Biochemist: Let's start with the surface the binder covers. The target is a dynein light chain from a basidiomycete fungus, and the binder lies across two neighbouring target strands and the helix beside them. The two sequences, each numbered from its first residue, are these.
Target: MSEKVDTSNETSVATKDGLGSAPKAIIKNVDMSEEMQQESVDIASHALEKFNVEKDIAAQIKKEFDRRHGPTWHVVVGKNFGSYVTHETKHFIYFYVGSLAILIWKS
Starting binder: GRIIIALDIEDKRGRRVNLIIEVDENEEVVIDLYLLISREAFERVRRRYAGYDNIDVELEDGFLVIIVR

In silico complex, binder last:
């Protein structure tokens, strides 16, 4: 068995679409499956390509999560904030895409 | 300075949202909640933050939206 040691304290995630350059995603805190973590990054990155205003970005992310996984998802978008939320197990992620902090959770 | 948004809301279905958001007063944060709330519940939240010039409380397509700027 061969393992590679990652010396980074934070997980970097890239968009897997394969075309164009996308902002770097850095996951800060998470309780979510790896598949859904990648999905969160992809959805957020796509919303950032379409919208420039945080309100529109948050709405797009929430709309897509509710569509894919059903209600009740909540989204906070901003540049710098602290947070404490009560969340459903395995349905919480806090991450950056570029300089934008994104919090997604289900309750 | 910092602004604290503290919400403890129960929607019409009995689903509970409990959150605390701490925001630097020079930053903008959008809080977009998926809640089916009554007009009375929305008006209570709106009234709670009505004294803050930098906090907007909105209802968009049934969702509670709070903007701190």
């Amino acid at each position: 068995m061969s393992e590679k040691v990652d010396t980074s304290n934070e997980t970097s995630v890239a968009t897997k679409d394969g075309l164009g350059s996308a902002p770097k995603a850095i996951i800060k805190n998470v309780d979510m499956s790896e598949e859904m973590q990648q999905e969160s990054v992809d959805i957020a990155s796509h919303a950032l390509e379409k919208f420039n205003v945080e309100k529109d970005i948050a709405a797009q992310i929430k709309k897509e999560f509710d569509r894919r996984h059903g209600p009740t998802w909540h989204v906070v978008v901003g540049k710098n904030f602290g947070s404490y939320v009560t969340h459903e197990t395995k349905h919480f992620i806090y991450f950056y895409v570029g300089s934008l902090a994104i919090l997604i959770w289900k309750s | 300075g910092r602004i604290i948004i503290a919400l403890d809301i129960e929607d019409k279905r009995g689903r509970r949202v409990n959150l605390i958001i701490e925001v630097d007063e020079n930053e903008e944060v959008v809080i977009d909640l998926y809640l089916l709330i009554s007009r009375e519940a929305f008006e209570r939240v709106r009234r709670r933050y009505a004294g803050y010039d930098n906090i907007d409380v909105e209802l968009e397509d049934g969702f509670l939206v709070i903007i701190v700027r």
What holds this first parent in place?

Structural biologist: Binder strand 2 runs along the target strand from Gly82 to Thr86, joined to it by backbone hydrogen bonds. Binder strand 3 reaches Val76 on the other target strand and Glu54 on the helix. Other binder residues touch the target's Lys55 and Lys62, also on the helix. Every structure here, and every verdict on a mutation, comes from computation; no experiment has checked them.

Biochemist: The first mutation is Y34G. Tyr34 sits in the loop after binder strand 3, packs against the target's Lys62 and makes a backbone hydrogen bond to His74. What does losing the whole side chain do?

Structural biologist: The mutant is expected to be a much stronger binder, so it becomes the parent. Gly34 only grazes the target's Lys62, Thr72 and Trp73, while the backbone bond to His74 now comes from the binder's Leu33. Binder Ile67 gains packing on Lys55, and Phe63 loses its packing on Lys62. Perhaps the bulky ring was crowding this edge, and glycine relieves it.

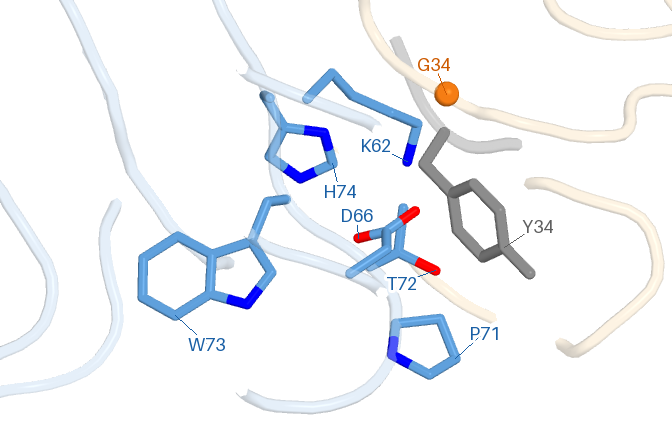
Y34G on the binder, with the old side chain in gray, the new residue in orange and the target's Lys62, Asp66, Pro71, Thr72, Trp73 and His74 in blue. Dashes in these pictures mark polar contacts in a single prediction; only those that persist from model to model count as bonds in the text.

Biochemist: Next is N18S, on binder strand 2. Asn18 shares a backbone-to-backbone hydrogen bond with the target's Thr86. Does the side chain matter?

Structural biologist: Apparently little: the mutation is predicted to be tolerated, and the parent stays. Ser18 keeps the bond to Thr86, which probably explains the result, since backbone makes that contact. Binder Ile21 loses its packing on the target's Val76, at no clear predicted cost.

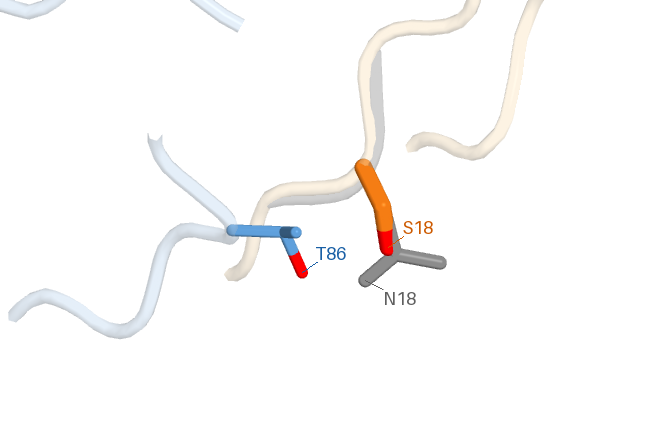
N18S on binder strand 2, beside the target's Thr86.

Biochemist: Now L33I, at the end of binder strand 3. Leu33 packs on the target's His74 and Trp105, and its backbone bonds to His74.

Structural biologist: Binding is expected to be about the same, so the parent is unchanged. Ile33 keeps the backbone bond but loses the steady packing. Elsewhere, backbone bonds appear from binder Arg16 to the target's Ser107 and from Gly34 to Lys62. Isoleucine is as greasy as leucine and similar in size, which may be why the swap is accepted.

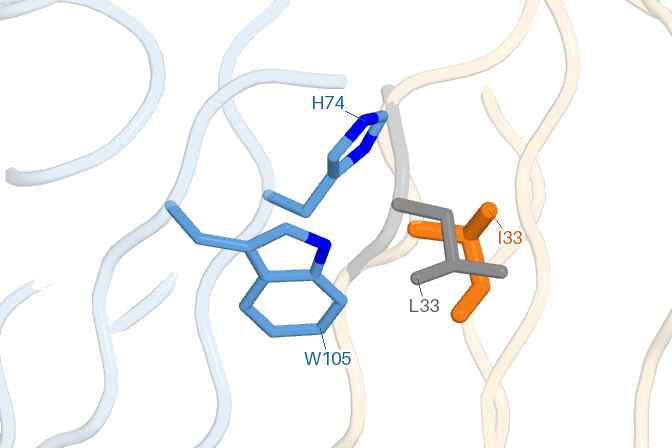
L33I on binder strand 3, beside the target's His74 and Trp105.

Biochemist: V29M is also on strand 3, where Val29 packs on the target's Phe81. Methionine is greasy too, but longer.

Structural biologist: This mutant is expected to be a weaker binder, and the parent stays. Yet Met29 still packs on Phe81, and binder Val23 joins it there; the only listed loss is Ile21's packing on Val76, which N18S also lost without harm. The contacts don't really explain the drop. The longer, more flexible side chain may simply fit less well.

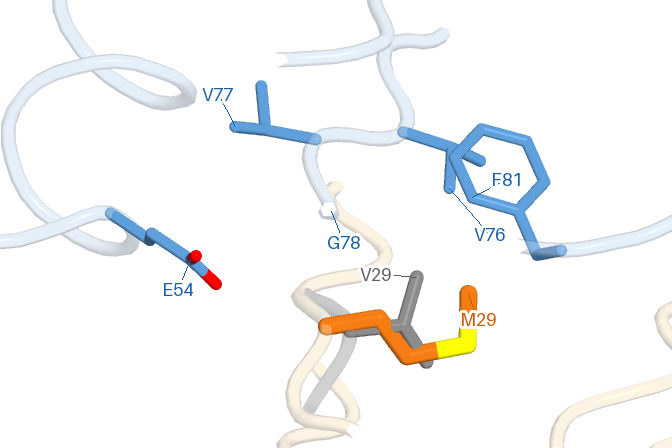
V29M on binder strand 3, with the target's Glu54, Val76, Val77, Gly78 and Phe81.

Biochemist: Then three mutations together: I21L, E27L and L33F. Ile21 packs on the target's Val76, Phe81 and Ser83; Glu27, in the loop between strands 2 and 3, brushes Lys79 and Asn80; Leu33 has the contacts we just discussed.

Structural biologist: The combination is predicted to be severely damaging, and the parent stays. The model can't place this mutant on the target with any confidence, so there are no new contacts to interpret. Nor can we say which of the three is at fault.

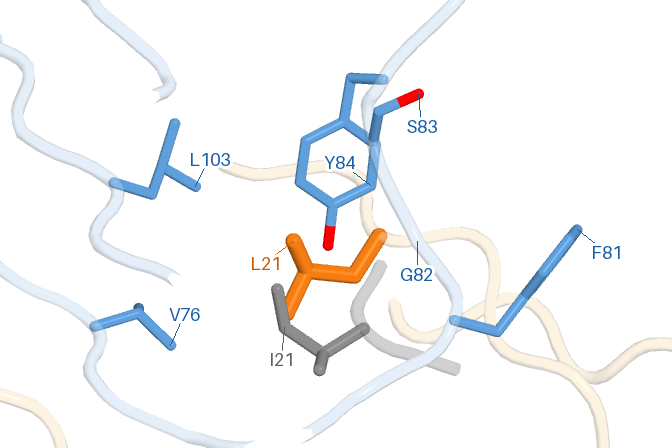
I21L on binder strand 2, with the target's Val76, Phe81, Gly82, Ser83, Tyr84 and Leu103.

Biochemist: Another triple: I20Q, E27S and F63E. Ile20 packs on the target's Tyr84 and pairs with it through the backbone. Glu27 only brushes Lys79 and Asn80, and Phe63, on binder strand 5, has no steady contact in this parent.

Structural biologist: Together they are predicted to be tolerated, without displacing the parent. Gln20 keeps the backbone bond to Tyr84 but not the packing. Ser27 grazes Asn80, Glu63 grazes Lys62, and binder Asp24 gains a hydrogen bond to Asn80, while Ile21 again lets go of Val76. The surviving backbone bond may soften the loss at position 20, though a gain at one site could be hiding a cost at another.

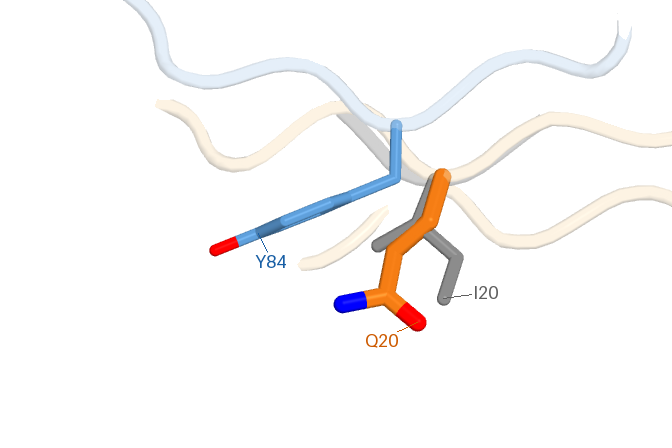
I20Q on binder strand 2, beside the target's Tyr84.

Biochemist: What about R16Y, at the start of strand 2? Arg16 barely reaches the target's Ser107.

Structural biologist: It is expected to make next to no difference, so the parent stays. Tyr16 grazes Ser107 just as lightly. With so little contact before or after, there is probably little here to win or lose.

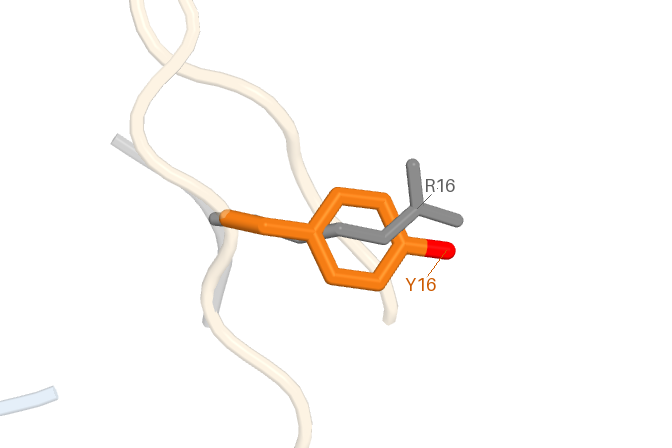
R16Y on binder strand 2, where no target residue is close enough to be drawn.

Biochemist: Back to position 29, with V29R. It puts a long, positively charged side chain where valine packs on the target's Phe81.

Structural biologist: That is predicted to be severely damaging, and the parent stays. The model has no trustworthy placement for the mutant, so its contacts can't be read. A likely reason is that a charged side chain is a poor match for Phe81's greasy ring.

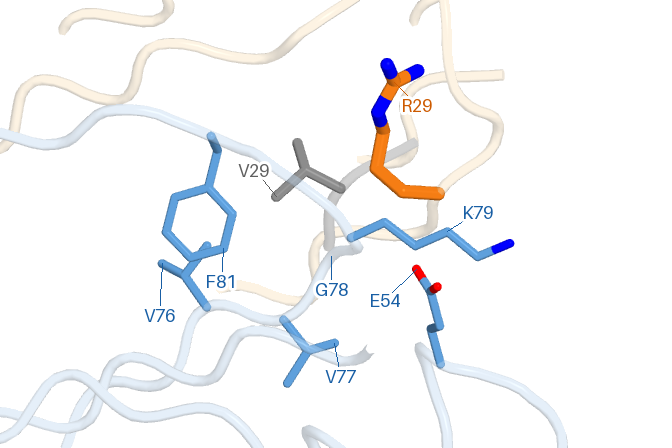
V29R laid onto the parent's pose, with the target's Glu54, Val76, Val77, Gly78, Lys79 and Phe81.

Biochemist: Strand 3 again: V30D, I31V and L33S. Val30 packs on the target's Glu54, Lys55 and Val77 and pairs with Val77 through the backbone. Ile31 packs on Val76, and Leu33 on His74 and Trp105.

Structural biologist: This mutant is expected to be a far weaker binder, so the parent is kept. Again no reliable pose emerges. Two greasy residues have become polar, one of them negatively charged and close to the target's Glu54, which could well be the trouble, but the three changes can't be separated.

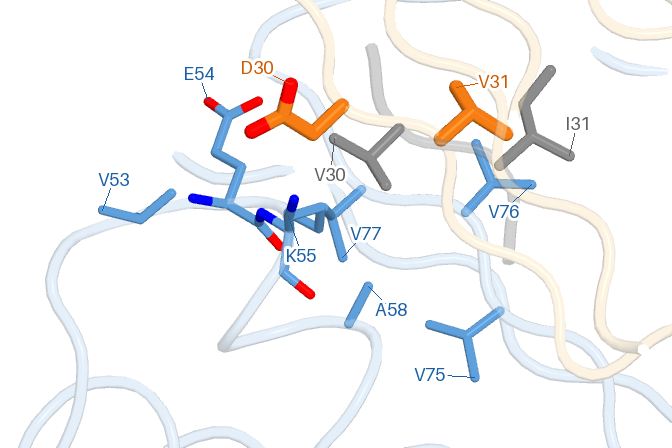
V30D and I31V laid onto the parent's pose, with the target's Val53, Glu54, Lys55, Ala58, Val75, Val76 and Val77.

Biochemist: E27R, alone this time. Glu27 merely brushes the target's Lys79 and Asn80, so does its charge matter?

Structural biologist: It seems to: the mutation is predicted to be severely damaging, and the parent stays. Arg27 brushes the same two residues, and Ile21 loses Val76, a loss that tolerated mutants share. The likeliest reason is charge, since arginine sets a second positive group near Lys79.

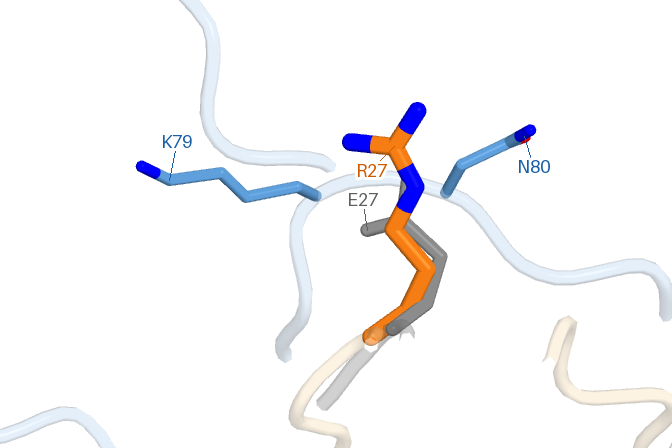
E27R in the binder's loop, beside the target's Lys79 and Asn80.

Biochemist: Now L19E, I20E and E28D. Leu19 packs on the target's Trp105, Ile20 packs on and pairs with Tyr84, and Glu28 sits near Glu54, a like charge.

Structural biologist: The trio is predicted to be severely damaging, and the parent stays. Glu19 only grazes Thr86, Trp105 and Ser107, and Glu20 has no steady contact. Strand 2 loses its backbone bonds to both Tyr84 and Thr86, and Leu33 comes off His74. New packing by binder Glu27 on Asn80 and Phe63 on Lys62 doesn't make up for it. Charges placed in a greasy stretch are the probable cause, though no single mutation is isolated.

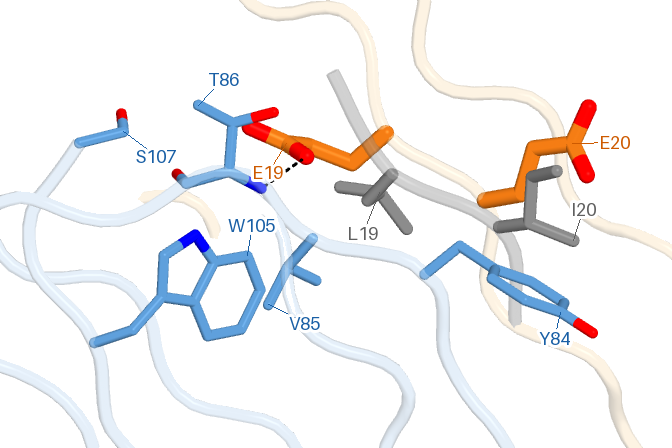
L19E and I20E on binder strand 2, with the target's Tyr84, Val85, Thr86, Trp105 and Ser107.

Biochemist: E27S and F63E return, now with D32R. Asp32, on strand 3, pairs with the target's Val75 through the backbone. Glu27 and Phe63 contribute little in this parent.

Structural biologist: This mutant is expected to be a stronger binder, and all three mutations pass into the new parent. Arg32 keeps the backbone bond and packs on the target's Ala58 and Ala59. Glu63 forms a salt bridge with Lys62, although Asp66, a like charge, is close by. Ser27 just grazes Asn80. The opposite charges of Glu63 and Lys62 plausibly help. D32R is new here, but I20Q is also absent, so the credit can't be assigned.

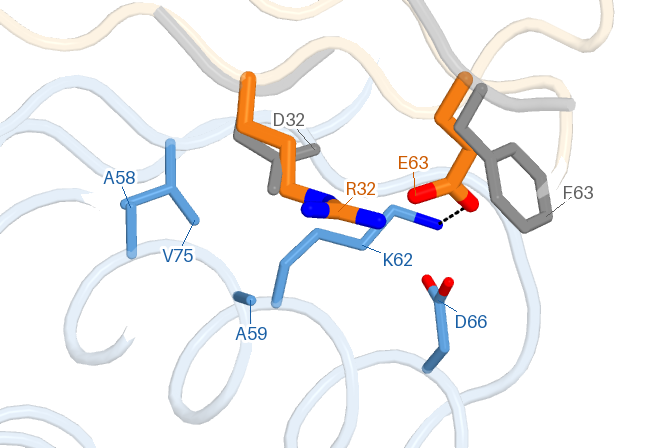
D32R and F63E on the binder, with the target's Ala58, Ala59, Lys62, Asp66 and Val75.

Biochemist: From that parent, E22V, V30K and G34M. Glu22 packs on and pairs with the target's Gly82, Val30 packs on Glu54, Lys55 and Val77, and Gly34 has a backbone bond to His74.

Structural biologist: Together they are predicted to be severely damaging, so the parent holds. The binder also sits differently in the model: Val22 now lies against Ala58 and Lys62, Lys30 grazes Tyr84, Val85 and Thr86, and Met34 packs on Gly82, Ser83 and Tyr84. With the whole pose changed, comparing residue by residue can't show which mutation is responsible.

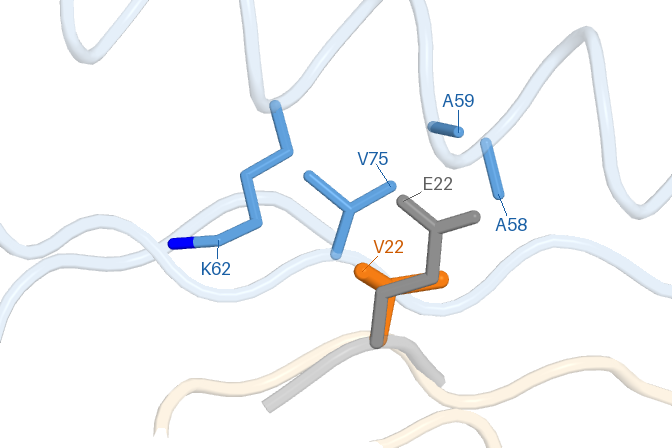
E22V, with the old binder laid onto the new pose, and the target's Ala58, Ala59, Lys62 and Val75.

Biochemist: A gentler one: V65I, on strand 5, where Val65 packs on the target's Lys55.

Structural biologist: It is predicted to be tolerated, and the parent stays. Ile65 only grazes Lys55, while binder Asp24 picks up a hydrogen bond to Asn80. Both side chains are greasy and differ little in size, so a small effect is unsurprising.

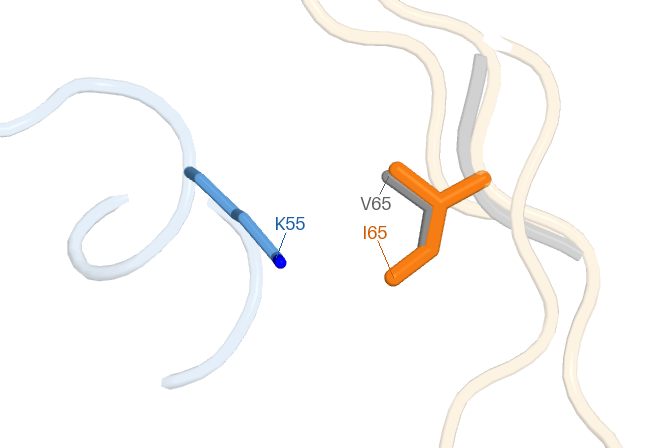
V65I on binder strand 5, beside the target's Lys55.

Biochemist: And L19F? Leu19 packs on the target's Trp105.

Structural biologist: Binding is expected to hold steady, with no change of parent. Phe19 packs on both Val85 and Trp105, binder Val17 also reaches Trp105, and Ile21 regains Val76. More contacts, then, but no clear predicted gain. Phenylalanine is still greasy, which probably keeps it acceptable here.

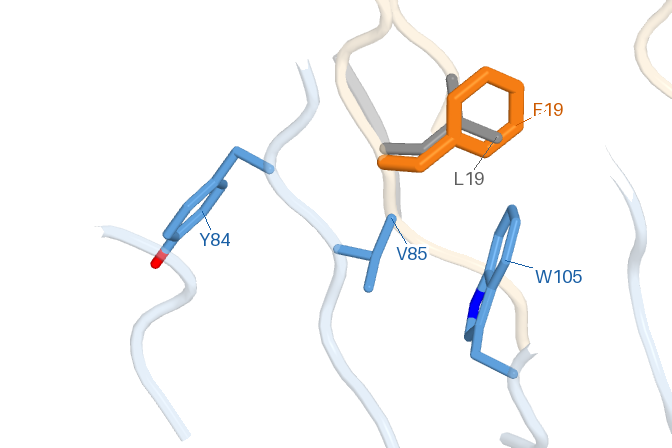
L19F on binder strand 2, with the target's Tyr84, Val85 and Trp105.

Biochemist: V23G is near the end of strand 2. Val23 has no steady contact with the target.

Structural biologist: Even so, the mutation is predicted to be advantageous, and it joins the parent. Gly23 itself only grazes the target's Asn80, but the neighbouring loop now engages that residue: binder Asn26 through its backbone, and Ser27 through a side-chain hydrogen bond to Asn80's backbone. Arg32 shifts its packing from Ala58 to Lys62. Glycine's small size may give the loop room to settle.

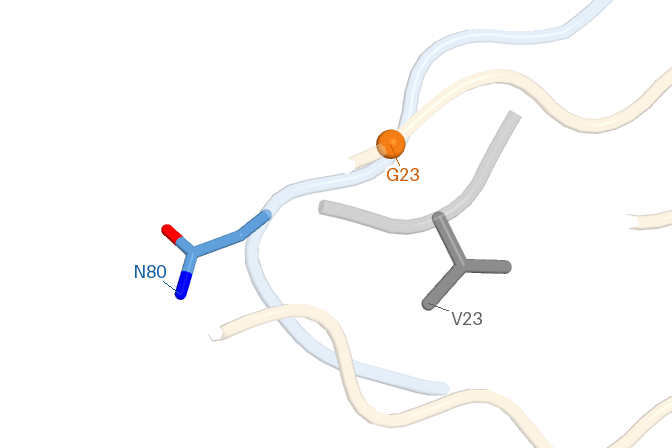
V23G on binder strand 2, beside the target's Asn80.

Biochemist: Then N26D, in that same loop, where Asn26 has its new backbone bond to Asn80.

Structural biologist: It is predicted to be tolerated, and the parent stays. Asp26 loses the bond and only grazes Lys79 and Asn80. That one bond is apparently not decisive; the contacts say no more.

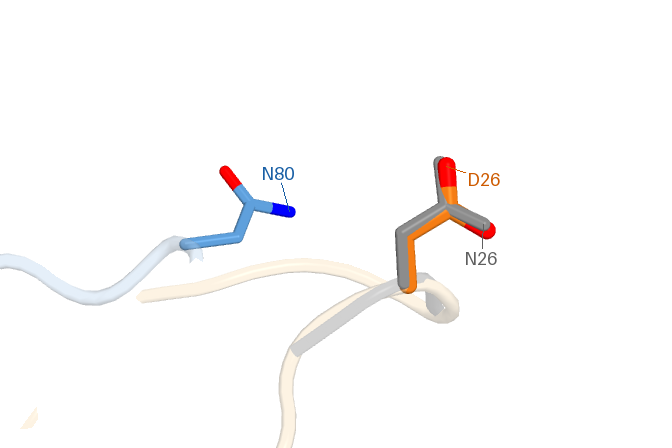
N26D in the binder's loop, beside the target's Asn80.

Biochemist: Last, E28D by itself. Glu28 pairs with the target's Lys79 through the backbone and lies near Glu54.

Structural biologist: It is expected to bind about equally well, so the parent is final. Asp28 keeps the backbone bond, adds a side-chain hydrogen bond to Lys79's backbone, and remains near Glu54. Aspartate carries the same charge on a shorter side chain, so a small effect makes sense. It also suggests that E28D was not the main problem in the earlier trio, though the parent was different then.

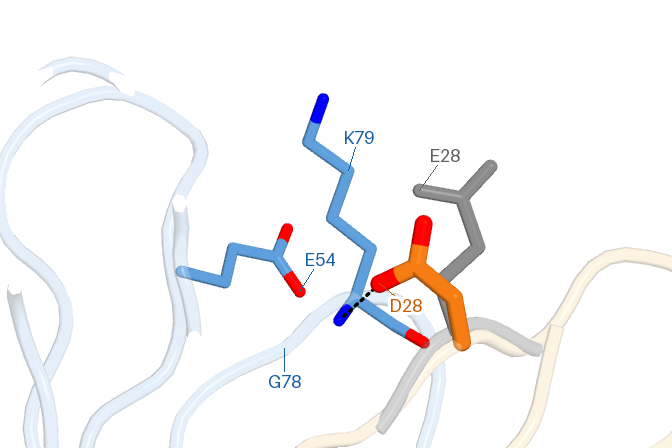
E28D on binder strand 3, with the target's Glu54, Gly78 and Lys79.

Biochemist: So which design comes out on top?

Structural biologist: The parent carrying Y34G, E27S, D32R, F63E and V23G, which is expected to be a much stronger binder than the starting design.
Final binder: GRIIIALDIEDKRGRRVNLIIEGDENSEVVIRLGLLISREAFERVRRRYAGYDNIDVELEDGELVIIVR

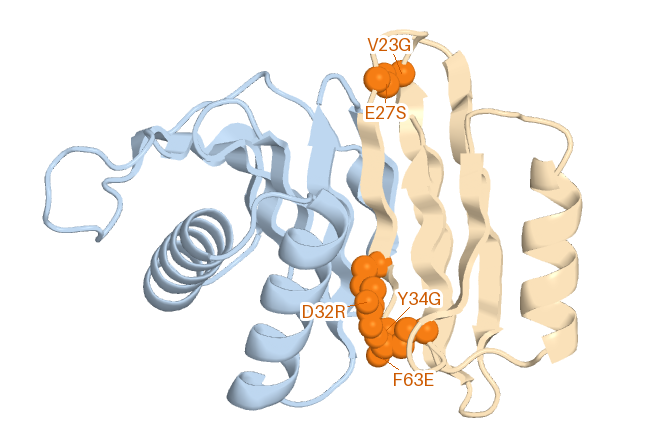
The whole final complex, with the target in pale blue, the binder in pale orange and the side chains that differ from the start as orange spheres.

Biochemist: What does this target want from a binder?

Structural biologist: The predictions favor two binder strands held by backbone bonds, strand 2 to the target's Gly82, Tyr84 and Thr86, and strand 3 to Val75, Val77 and Lys79. Side chains can vary where the backbone does the work, as at 18 and 28.

Biochemist: And where the side chain counts?

Structural biologist: Position 29 favors compact, greasy valine against Phe81; methionine is predicted to be worse and arginine much worse. Position 19 accepts leucine or phenylalanine near Trp105, and 33 accepts leucine or isoleucine. Charge at 19 and 20, or polar residues at 30 and 33, appeared only in damaging combinations, so avoiding them is sensible but not proven site by site.

Biochemist: And the edges?

Structural biologist: Near Lys79, position 27 should not be arginine; serine is acceptable and ends up bonded to Asn80. Opposite Lys62, glutamate at 63 looks useful, and arginine at 32 may help, though they came in together. Glycine is favored at 34 and 23, each tested alone. The broader lesson is that counting contacts is a poor guide: L19F adds several for no clear predicted gain, while Y34G removes a large side chain and is predicted to help greatly.